# A helical minibinder against a HAD family hydrolase

Picture a tyrosine on a loop, offering an aromatic ring and a hydroxyl, with basic residues to one side and a hydrophobic patch to the other. That was the centre of our site on the target, a HAD family hydrolase from Vibrionaceae. Every structure and outcome here was computed, and experiments might tell a different story.

The target was: MKHHVMLDIDGTLLQSYAMDEQCFVDAVRETTGLEISTDWGSYPFVTDRGILKTFIEQQGLKYSLAELESLVKPIFIRNVQKSVKTSPTQEVYGAKKFVSYLLDSDEYVVSIATGGWGETAKIKLESAGFETEKLAIMSSNDHYSRIKIMELAKSAINQIDNYPVTYFGDAEWDLEACKELAVNVVIVGGRVNHYQRIQDFNCLDTALSFVK

The starting minibinder, 93 residues long, was: DDDDDDENKERKRKFLLLKLIVAIEEFFEEIKDAFEKFLRRTEEARKKNDDDGKRREEEEEAFEEFLVAILTIIASFLEQVEEIIEELEKLNR

Computed backbone of the complex, before any changes:
Amino acid sequence: MKHHVMLDIDGTLLQSYAMDEQCFVDAVRETTGLEISTDWGSYPFVTDRGILKTFIEQQGLKYSLAELESLVKPIFIRNVQKSVKTSPTQEVYGAKKFVSYLLDSDEYVVSIATGGWGETAKIKLESAGFETEKLAIMSSNDHYSRIKIMELAKSAINQIDNYPVTYFGDAEWDLEACKELAVNVVIVGGRVNHYQRIQDFNCLDTALSFVK
Amino acid sequence: DDDDDDENKERKRKFLLLKLIVAIEEFFEEIKDAFEKFLRRTEEARKKNDDDGKRREEEEEAFEEFLVAILTIIASFLEQVEEIIEELEKLNR
């Protein structure tokens, strides 16, 4: 029986929260002249598109989501590109070895489910040395809801065989999504307390001990 | 063997169909949101402005913004559908 390991990016595979947040805030300010709240947990959909969706509603902006996305996303991509040239993205310790092990194993299938846009996800992962062409990535490009993104990631890999899914994330919205989907969750890092938690991917056996 | 290949192709077709359904649902949601925003804008224009000239100007602006929103939503949706069609074509080769 194989296991489907589904992985978030920011804060899970990469130490990228602060950089990504600043790039996003700057892109929104450049586009709209307004400051966006970074209290991400207060948003109903904590994804790049979902955050913009809520921002439009709260600020009473004239844009549709599609319009604002078309303006913000290119600027955000530019900001991330500039940032990684100056300061390459760092992996969470052991993340590349963990992913490589999963990809090479007959026991696991792997996907990425991220709230970020796919373009910046690729830039950040490649800056840290991941080979993205081997990864099935579902992202904010696919939907504004993390739950829908995760459902698509499951379907892309696992629909016929219905392998058990374990999601690696780092934040409260990851726990909430996994609870709603009834998906096994492992928390990476110290942002959220959870009984299935690892500090990083230094010990492969420890990380794999929670995959079920 | 040939049965395994057929099952993989059928799985991929089901995934692409799900992707299309999700895109269609979001498309209609965005169209609905754009239309509701247009209605609110025209209602506010009527309530705020006793001057027919200002009311008309604001209603025209709301309609123009609605048209831009609709065209952008359609363009985004068509791009997603095109990507799905390309994946279906690869599958049938």

The binder's first helix ran from the patch around target Leu152, past that tyrosine, Tyr144, to target Arg49, Lys53 and the Lys62 loop. Its second helix lay by target Ala66 and Glu67. In each round, a script made replacements in the best binder so far, which I'll call the baseline.

## Along the first helix

Round 1 made Glu7→Gln, Phe15→Gln and Leu18→Val. For this variant, the predicted strength of binding shrank sharply. Binder Phe15 had rested against target Met138, Leu152, Ser155 and Ala156, with binder Leu18 also covering Leu152, while position 7 had only grazed target Ile160. No reliable pose emerged, plausibly because a polar amide and a shorter side chain covered the greasy patch poorly.

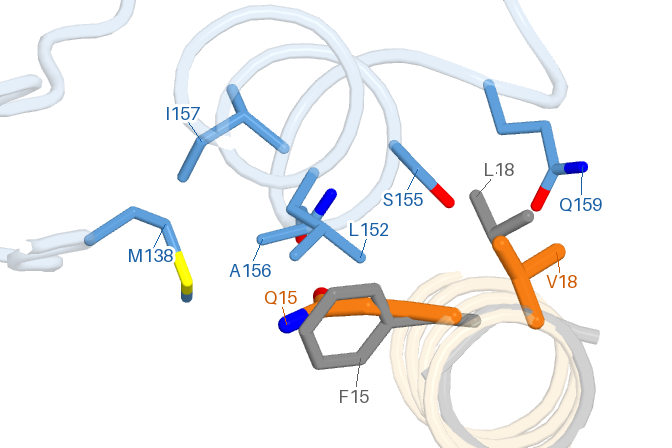
Phe15→Gln and Leu18→Val, overlaid on the earlier pose near target Met138, Leu152 and Ala156, with old side chains gray, new ones orange and target residues blue. The close-ups each come from a single predicted structure, whose polar contacts are dashed; a bond that most other predictions lack is treated as absent in the text.

Round 2 tried Lys19→Arg, Glu29→Leu and Lys37→Arg. If I had to sum up the prediction in a word, it'd be worse, and by a long way. Binder Glu29 had formed a salt bridge with target Lys53 and a hydrogen bond to Tyr144, and leucine could supply neither. Binder Lys37 had hydrogen-bonded to the backbone of the target's Lys62 loop. With the variant's placement uncertain, I couldn't divide the blame.

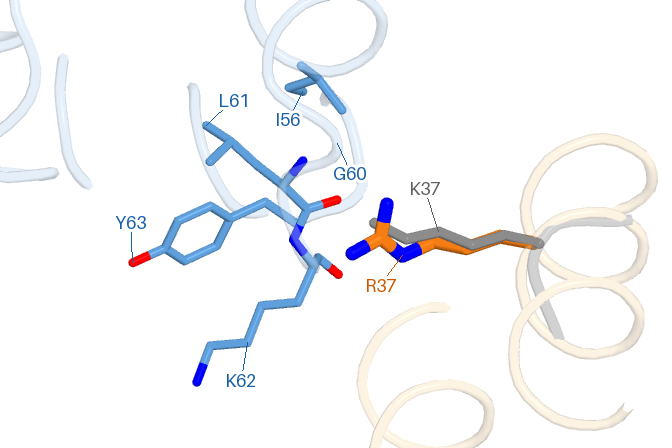
Lys37→Arg, overlaid on the earlier pose beside target Leu61, Lys62 and Tyr63.

In round 3, the binder bearing Glu29→Ser, Glu30→Leu and Val68→Leu was predicted to stick far worse than the baseline. The glutamates' salt bridges to target Lys53 and Arg49 vanished, and position 68 still only brushed target Glu67. The binder shifted, drawing its Phe15 off target Leu152 and Ser155, which suggested that the acids had held the helix in register.

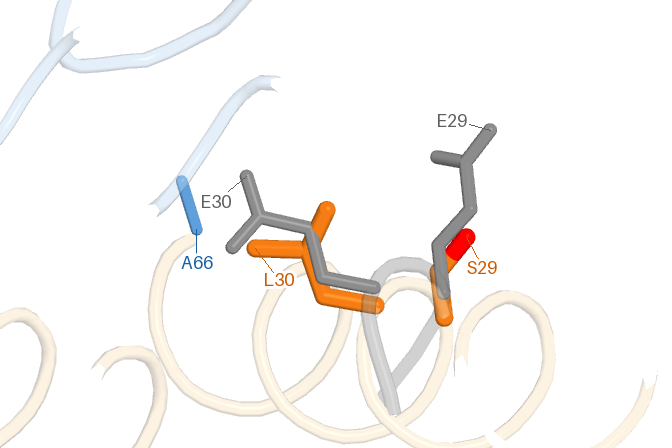
Glu29→Ser and Glu30→Leu near target Ala66, with the old binder overlaid on the new pose.

## The second helix and the acidic face of the first

In round 4, introducing Val68→Arg and Ile74→Thr increased the binder's predicted affinity. Where valine had hardly reached target Glu67, the long, positive arginine made a salt bridge. Position 74 had no lasting contact before or after, so arginine seemed the likelier cause, though it wasn't tested alone. Binder Arg11 and Glu65 also gained salt bridges, to target Asp161 and Lys62 respectively. This became the baseline.

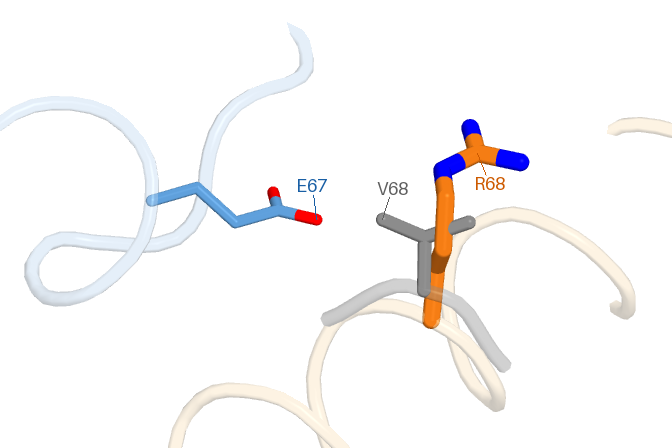
Val68→Arg beside target Glu67.

Round 5 brought Glu29→Pro and Thr72→Asp. For this binder, the pair severely hindered modelled binding, leaving no trustworthy pose. Proline removed the acid facing target Lys53 and Tyr144 and probably distorted the helix. Binder Thr72 had leaned on target Ala66 and Glu67, where an aspartate risked repulsion.

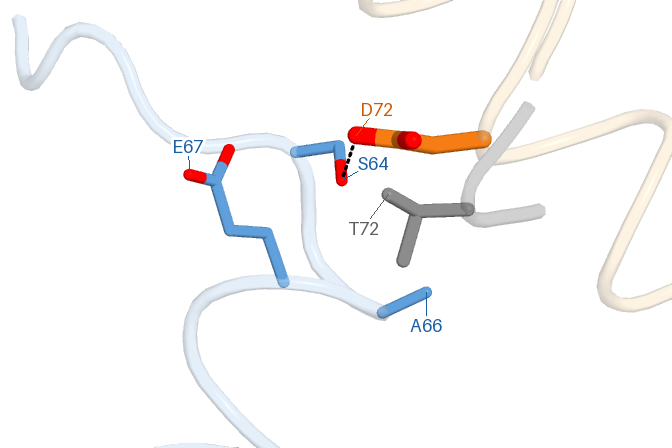
Thr72→Asp near target Ser64, Ala66 and Glu67.

Once round 6 made Glu30→Lys, Arg68→Ile and Ile73→Ser, the binder was expected to grip far more loosely than the baseline. The old residues had supplied salt bridges to target Arg49 and Glu67 and packing against Ser64. The new ones couldn't be placed with confidence, but a lysine facing target Arg49 would presumably have turned attraction into repulsion.

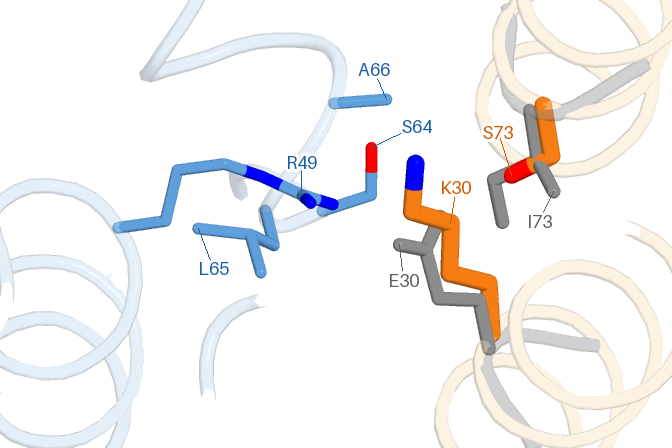
Glu30→Lys and Ile73→Ser, overlaid on the earlier pose near target Arg49, Ser64 and Ala66.

## The hydrophobic patch and the target's Lys62 loop

Round 7 combined Phe15→Ile, Lys37→Trp and Thr72→Asn. Computed binding strength shrank drastically, and the complex had no dependable pose. Isoleucine was still hydrophobic, but perhaps lacked the ring's reach across target Met138 and Leu152. A bulky tryptophan at the target's Lys62 loop, or a polar asparagine by its Ala66, could also have hurt.

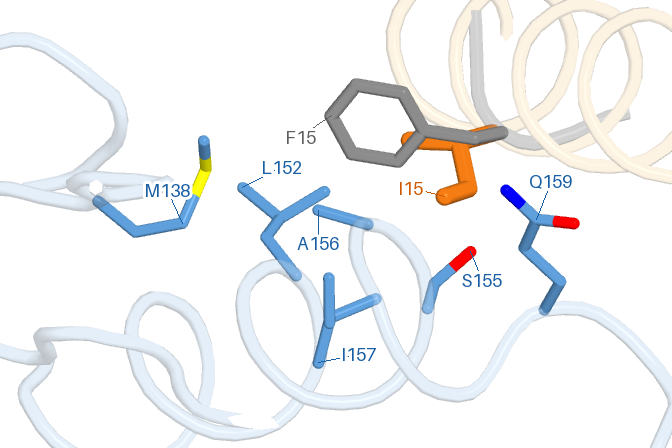
Phe15→Ile, overlaid on the earlier pose among target Met138, Leu152, Ser155 and Ala156.

Round 8 made Asp33→Ser and Arg41→His. In a word, the prediction was neutral. Serine gave up a salt bridge to target Lys53, and binder Arg68 lost its bridge to target Glu67. Meanwhile, histidine removed a positive charge close to target Lys62. Perhaps that relief offset the losses, or perhaps none mattered much. The round 4 baseline stayed.

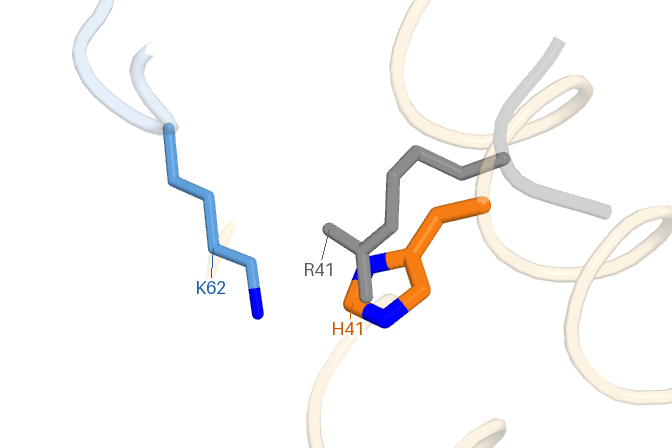
Arg41→His beside target Lys62.

## Around target Arg49 and its flanks

In round 9, the binder bearing Lys14→Gly, Glu26→Asp and Arg68→Ala was modelled as sticking far worse than the baseline. Aspartate kept the salt bridge to target Arg49 but no longer lay against Tyr144, and alanine gave up the bridge to target Glu67. Binder Lys14 had only skimmed target Ile160, so any cost of glycine may have come from loosening the helix.

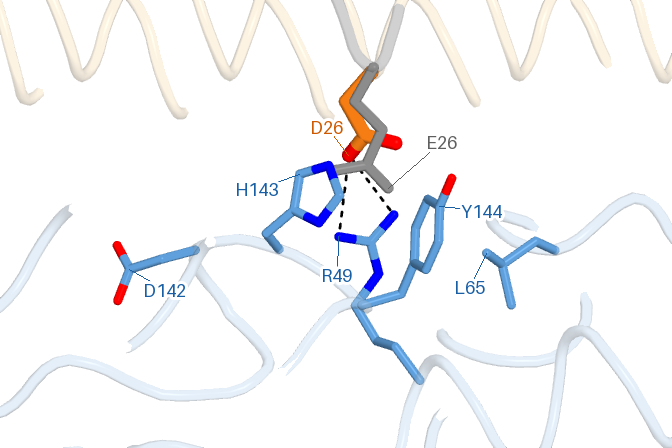
Glu26→Asp near target Arg49, His143 and Tyr144.

In round 10, introducing Arg11→Lys, Glu26→Asp and Ala69→Gly decreased predicted affinity. Lysine still met target Ile160 but lost Gln159 and the salt bridge to Asp161. Aspartate again held target Arg49 and let go of Tyr144. New hydrogen bonds, from binder Gly69's backbone to target Glu67 and from binder Glu30 to target Ala66's backbone, apparently didn't compensate. Here too, glycine had entered a helix.

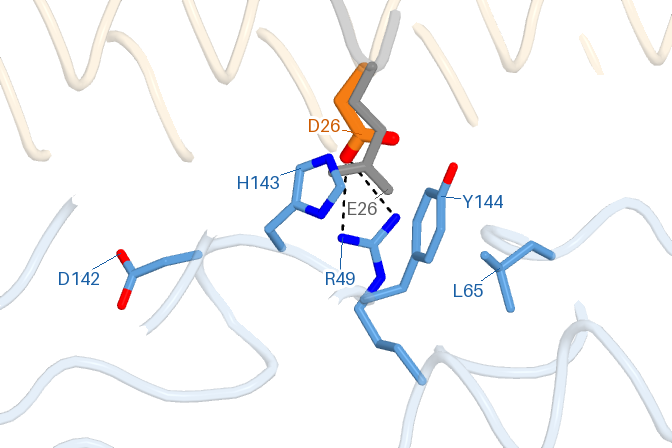
Glu26→Asp with target Arg49 and the stretch from Asp142 to Tyr144.

## Across both helices

Round 11 tried Phe15→Ile, Glu65→Asp and Ile73→Leu. Together they greatly hindered predicted binding, and no convincing pose remained. Each looked conservative, yet each altered a contact, with the target's hydrophobic patch, Lys62 and Ser64 respectively. I suspected the missing ring most, since rounds 1 and 7 had also removed it.

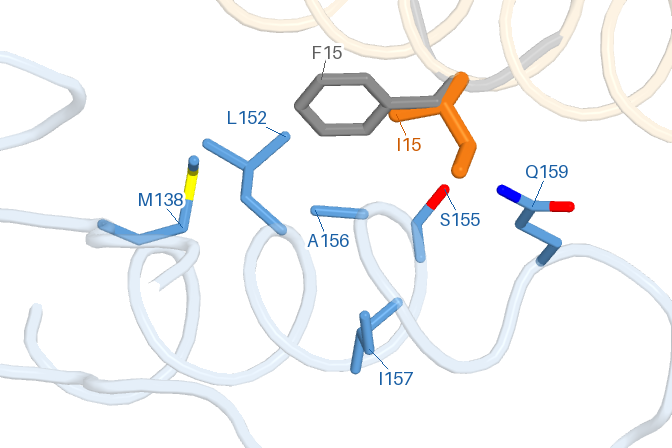
Phe15→Ile, superimposed on the earlier pose by target Met138, Leu152 and Ala156.

Once round 12 made Glu25→Gln, Glu29→Val and Thr72→Glu, the computed grip was much looser than the baseline's. Binder Glu72 still lay against target Ala66 and Glu67, and position 25 lost only a faint touch on target Lys148. Valine, however, engaged neither target Lys53 nor Tyr144. As in round 3, the binder slid and its Phe15 left target Leu152 and Ser155, again pointing to binder Glu29 as an anchor.

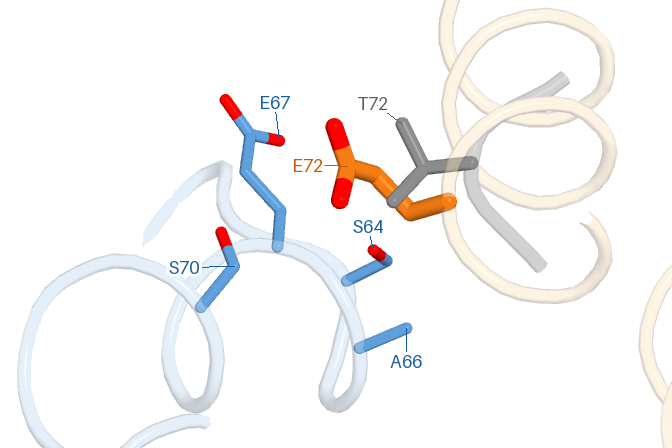
Thr72→Glu near target Ser64, Ala66, Glu67 and Ser70.

## From the target's Ile160 loop to its Lys62 loop

Round 13 made Arg11→Tyr and Lys14→Leu. For this variant, the predicted strength of binding persisted. Tyrosine preserved the packing against target Gln159 and Ile160 without the salt bridge to Asp161, and leucine found no stable partner. That bridge therefore looked dispensable. Neither replacement was kept.

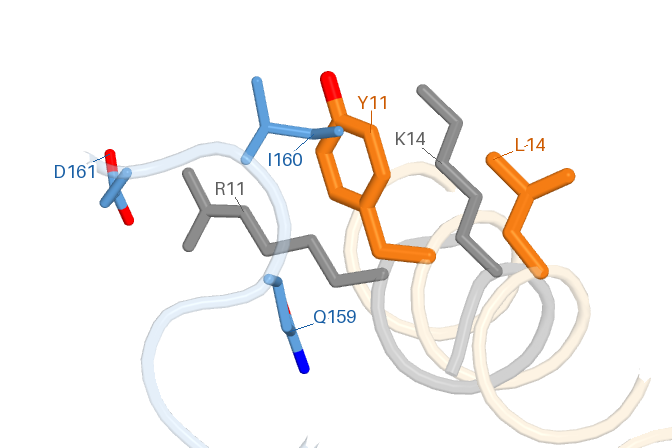
Arg11→Tyr and Lys14→Leu beside target Gln159, Ile160 and Asp161.

Round 14 combined Arg11→Lys, Glu26→Asp and Lys37→Met. My word for this prediction would be neutral. Methionine traded hydrogen bonds to the target's backbone for packing against its Lys62 and Tyr63, while aspartate held target Arg49 and now met His143. Those gains may have balanced the lost salt bridges to target Asp161, Asp142, Lys62 and Glu67. The baseline didn't change.

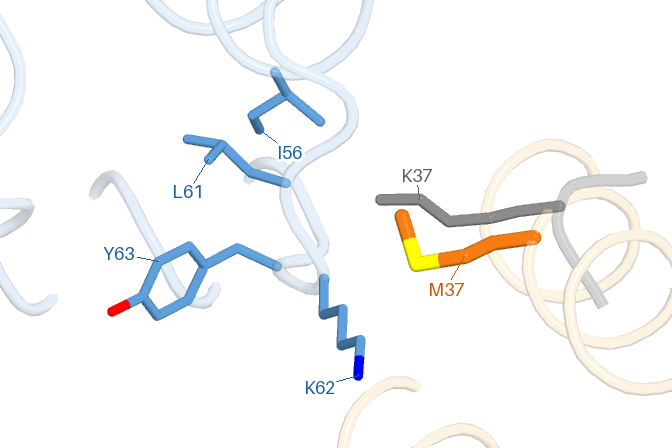
Lys37→Met beside target Leu61, Lys62 and Tyr63.

In round 15, the binder bearing Leu18→Phe, Lys37→Met and Thr72→Val was predicted to stick better than the baseline. Leucine had reached only target Leu152, whereas the broader ring also covered Glu151 and Ser155. Methionine settled against target Lys62, and valine kept threonine's contacts with target Ala66 and Glu67 while swapping a hydroxyl for a methyl. Burying more nonpolar surface was a plausible explanation. All three replacements entered the baseline.

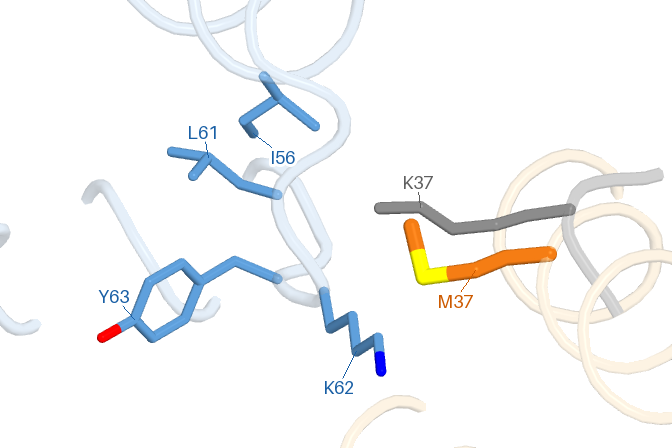
Lys37→Met with target Ile56, Leu61, Lys62 and Tyr63.

In round 16, introducing Glu7→Arg, Glu26→Asp and Glu65→Asp increased modelled affinity. Position 7, previously without a steady partner, now lay against target Ile160 and formed a salt bridge with Asp161, so the charge reversal seemed to suit that loop. Binder Asp26 kept target Arg49 and exchanged Tyr144 for His143, while binder Asp65 merely grazed target Glu67. No replacement was isolated, and all were carried forward.

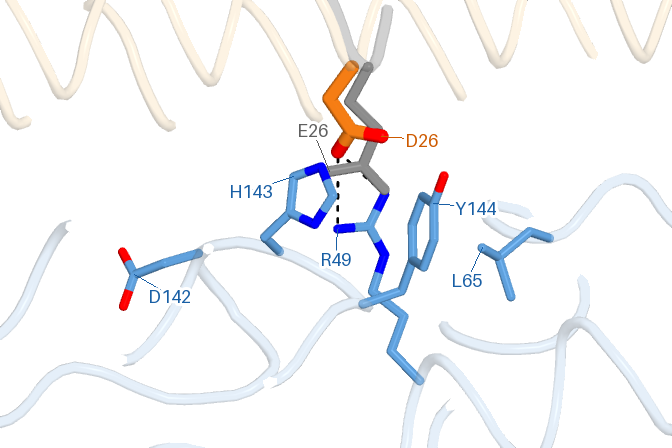
Glu26→Asp among target Arg49, Leu65, His143 and Tyr144.

## The whole interface

Round 16 gave the best design, predicted to bind far better than the start. It carried Glu7→Arg, Leu18→Phe, Glu26→Asp, Lys37→Met, Glu65→Asp, Val68→Arg, Thr72→Val and Ile74→Thr.

Its sequence was: DDDDDDRNKERKRKFLLFKLIVAIEDFFEEIKDAFEMFLRRTEEARKKNDDDGKRREEEEEAFEDFLRAILVITASFLEQVEEIIEELEKLNR

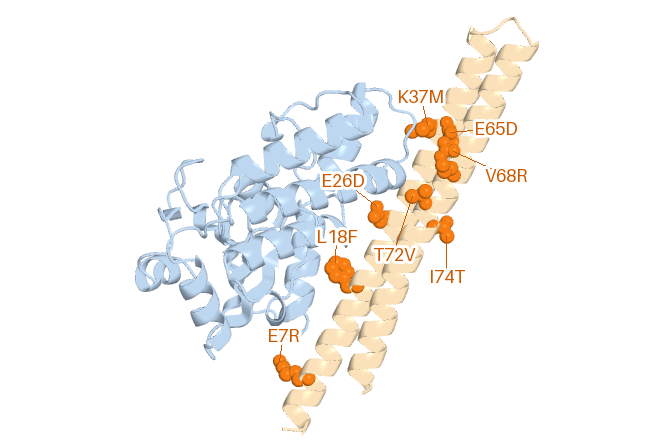
The final complex, with the target pale blue, the binder pale orange and side chains that differ from the start as orange spheres.

So what did this target want? Replacements always came in groups, so my answer is an inference. The predictions favored aromatic rings at binder positions 15 and 18 over the target's Leu152 patch. They favored glutamate at binder position 29 for target Lys53 and Tyr144, and acids at binder positions 26 and 30 for target Arg49. Around that core, they favored arginines at binder positions 7 and 68, facing target Asp161 and Glu67, and moderately sized nonpolar side chains at binder positions 37 and 72.

Outlying salt bridges could be traded away, but every variant that replaced the binder's Phe15, Glu29 or Glu30 fared far worse. The predictions thus favored preserving those residues, keeping glycine and proline out of the helices, and avoiding a positive charge opposite target Arg49.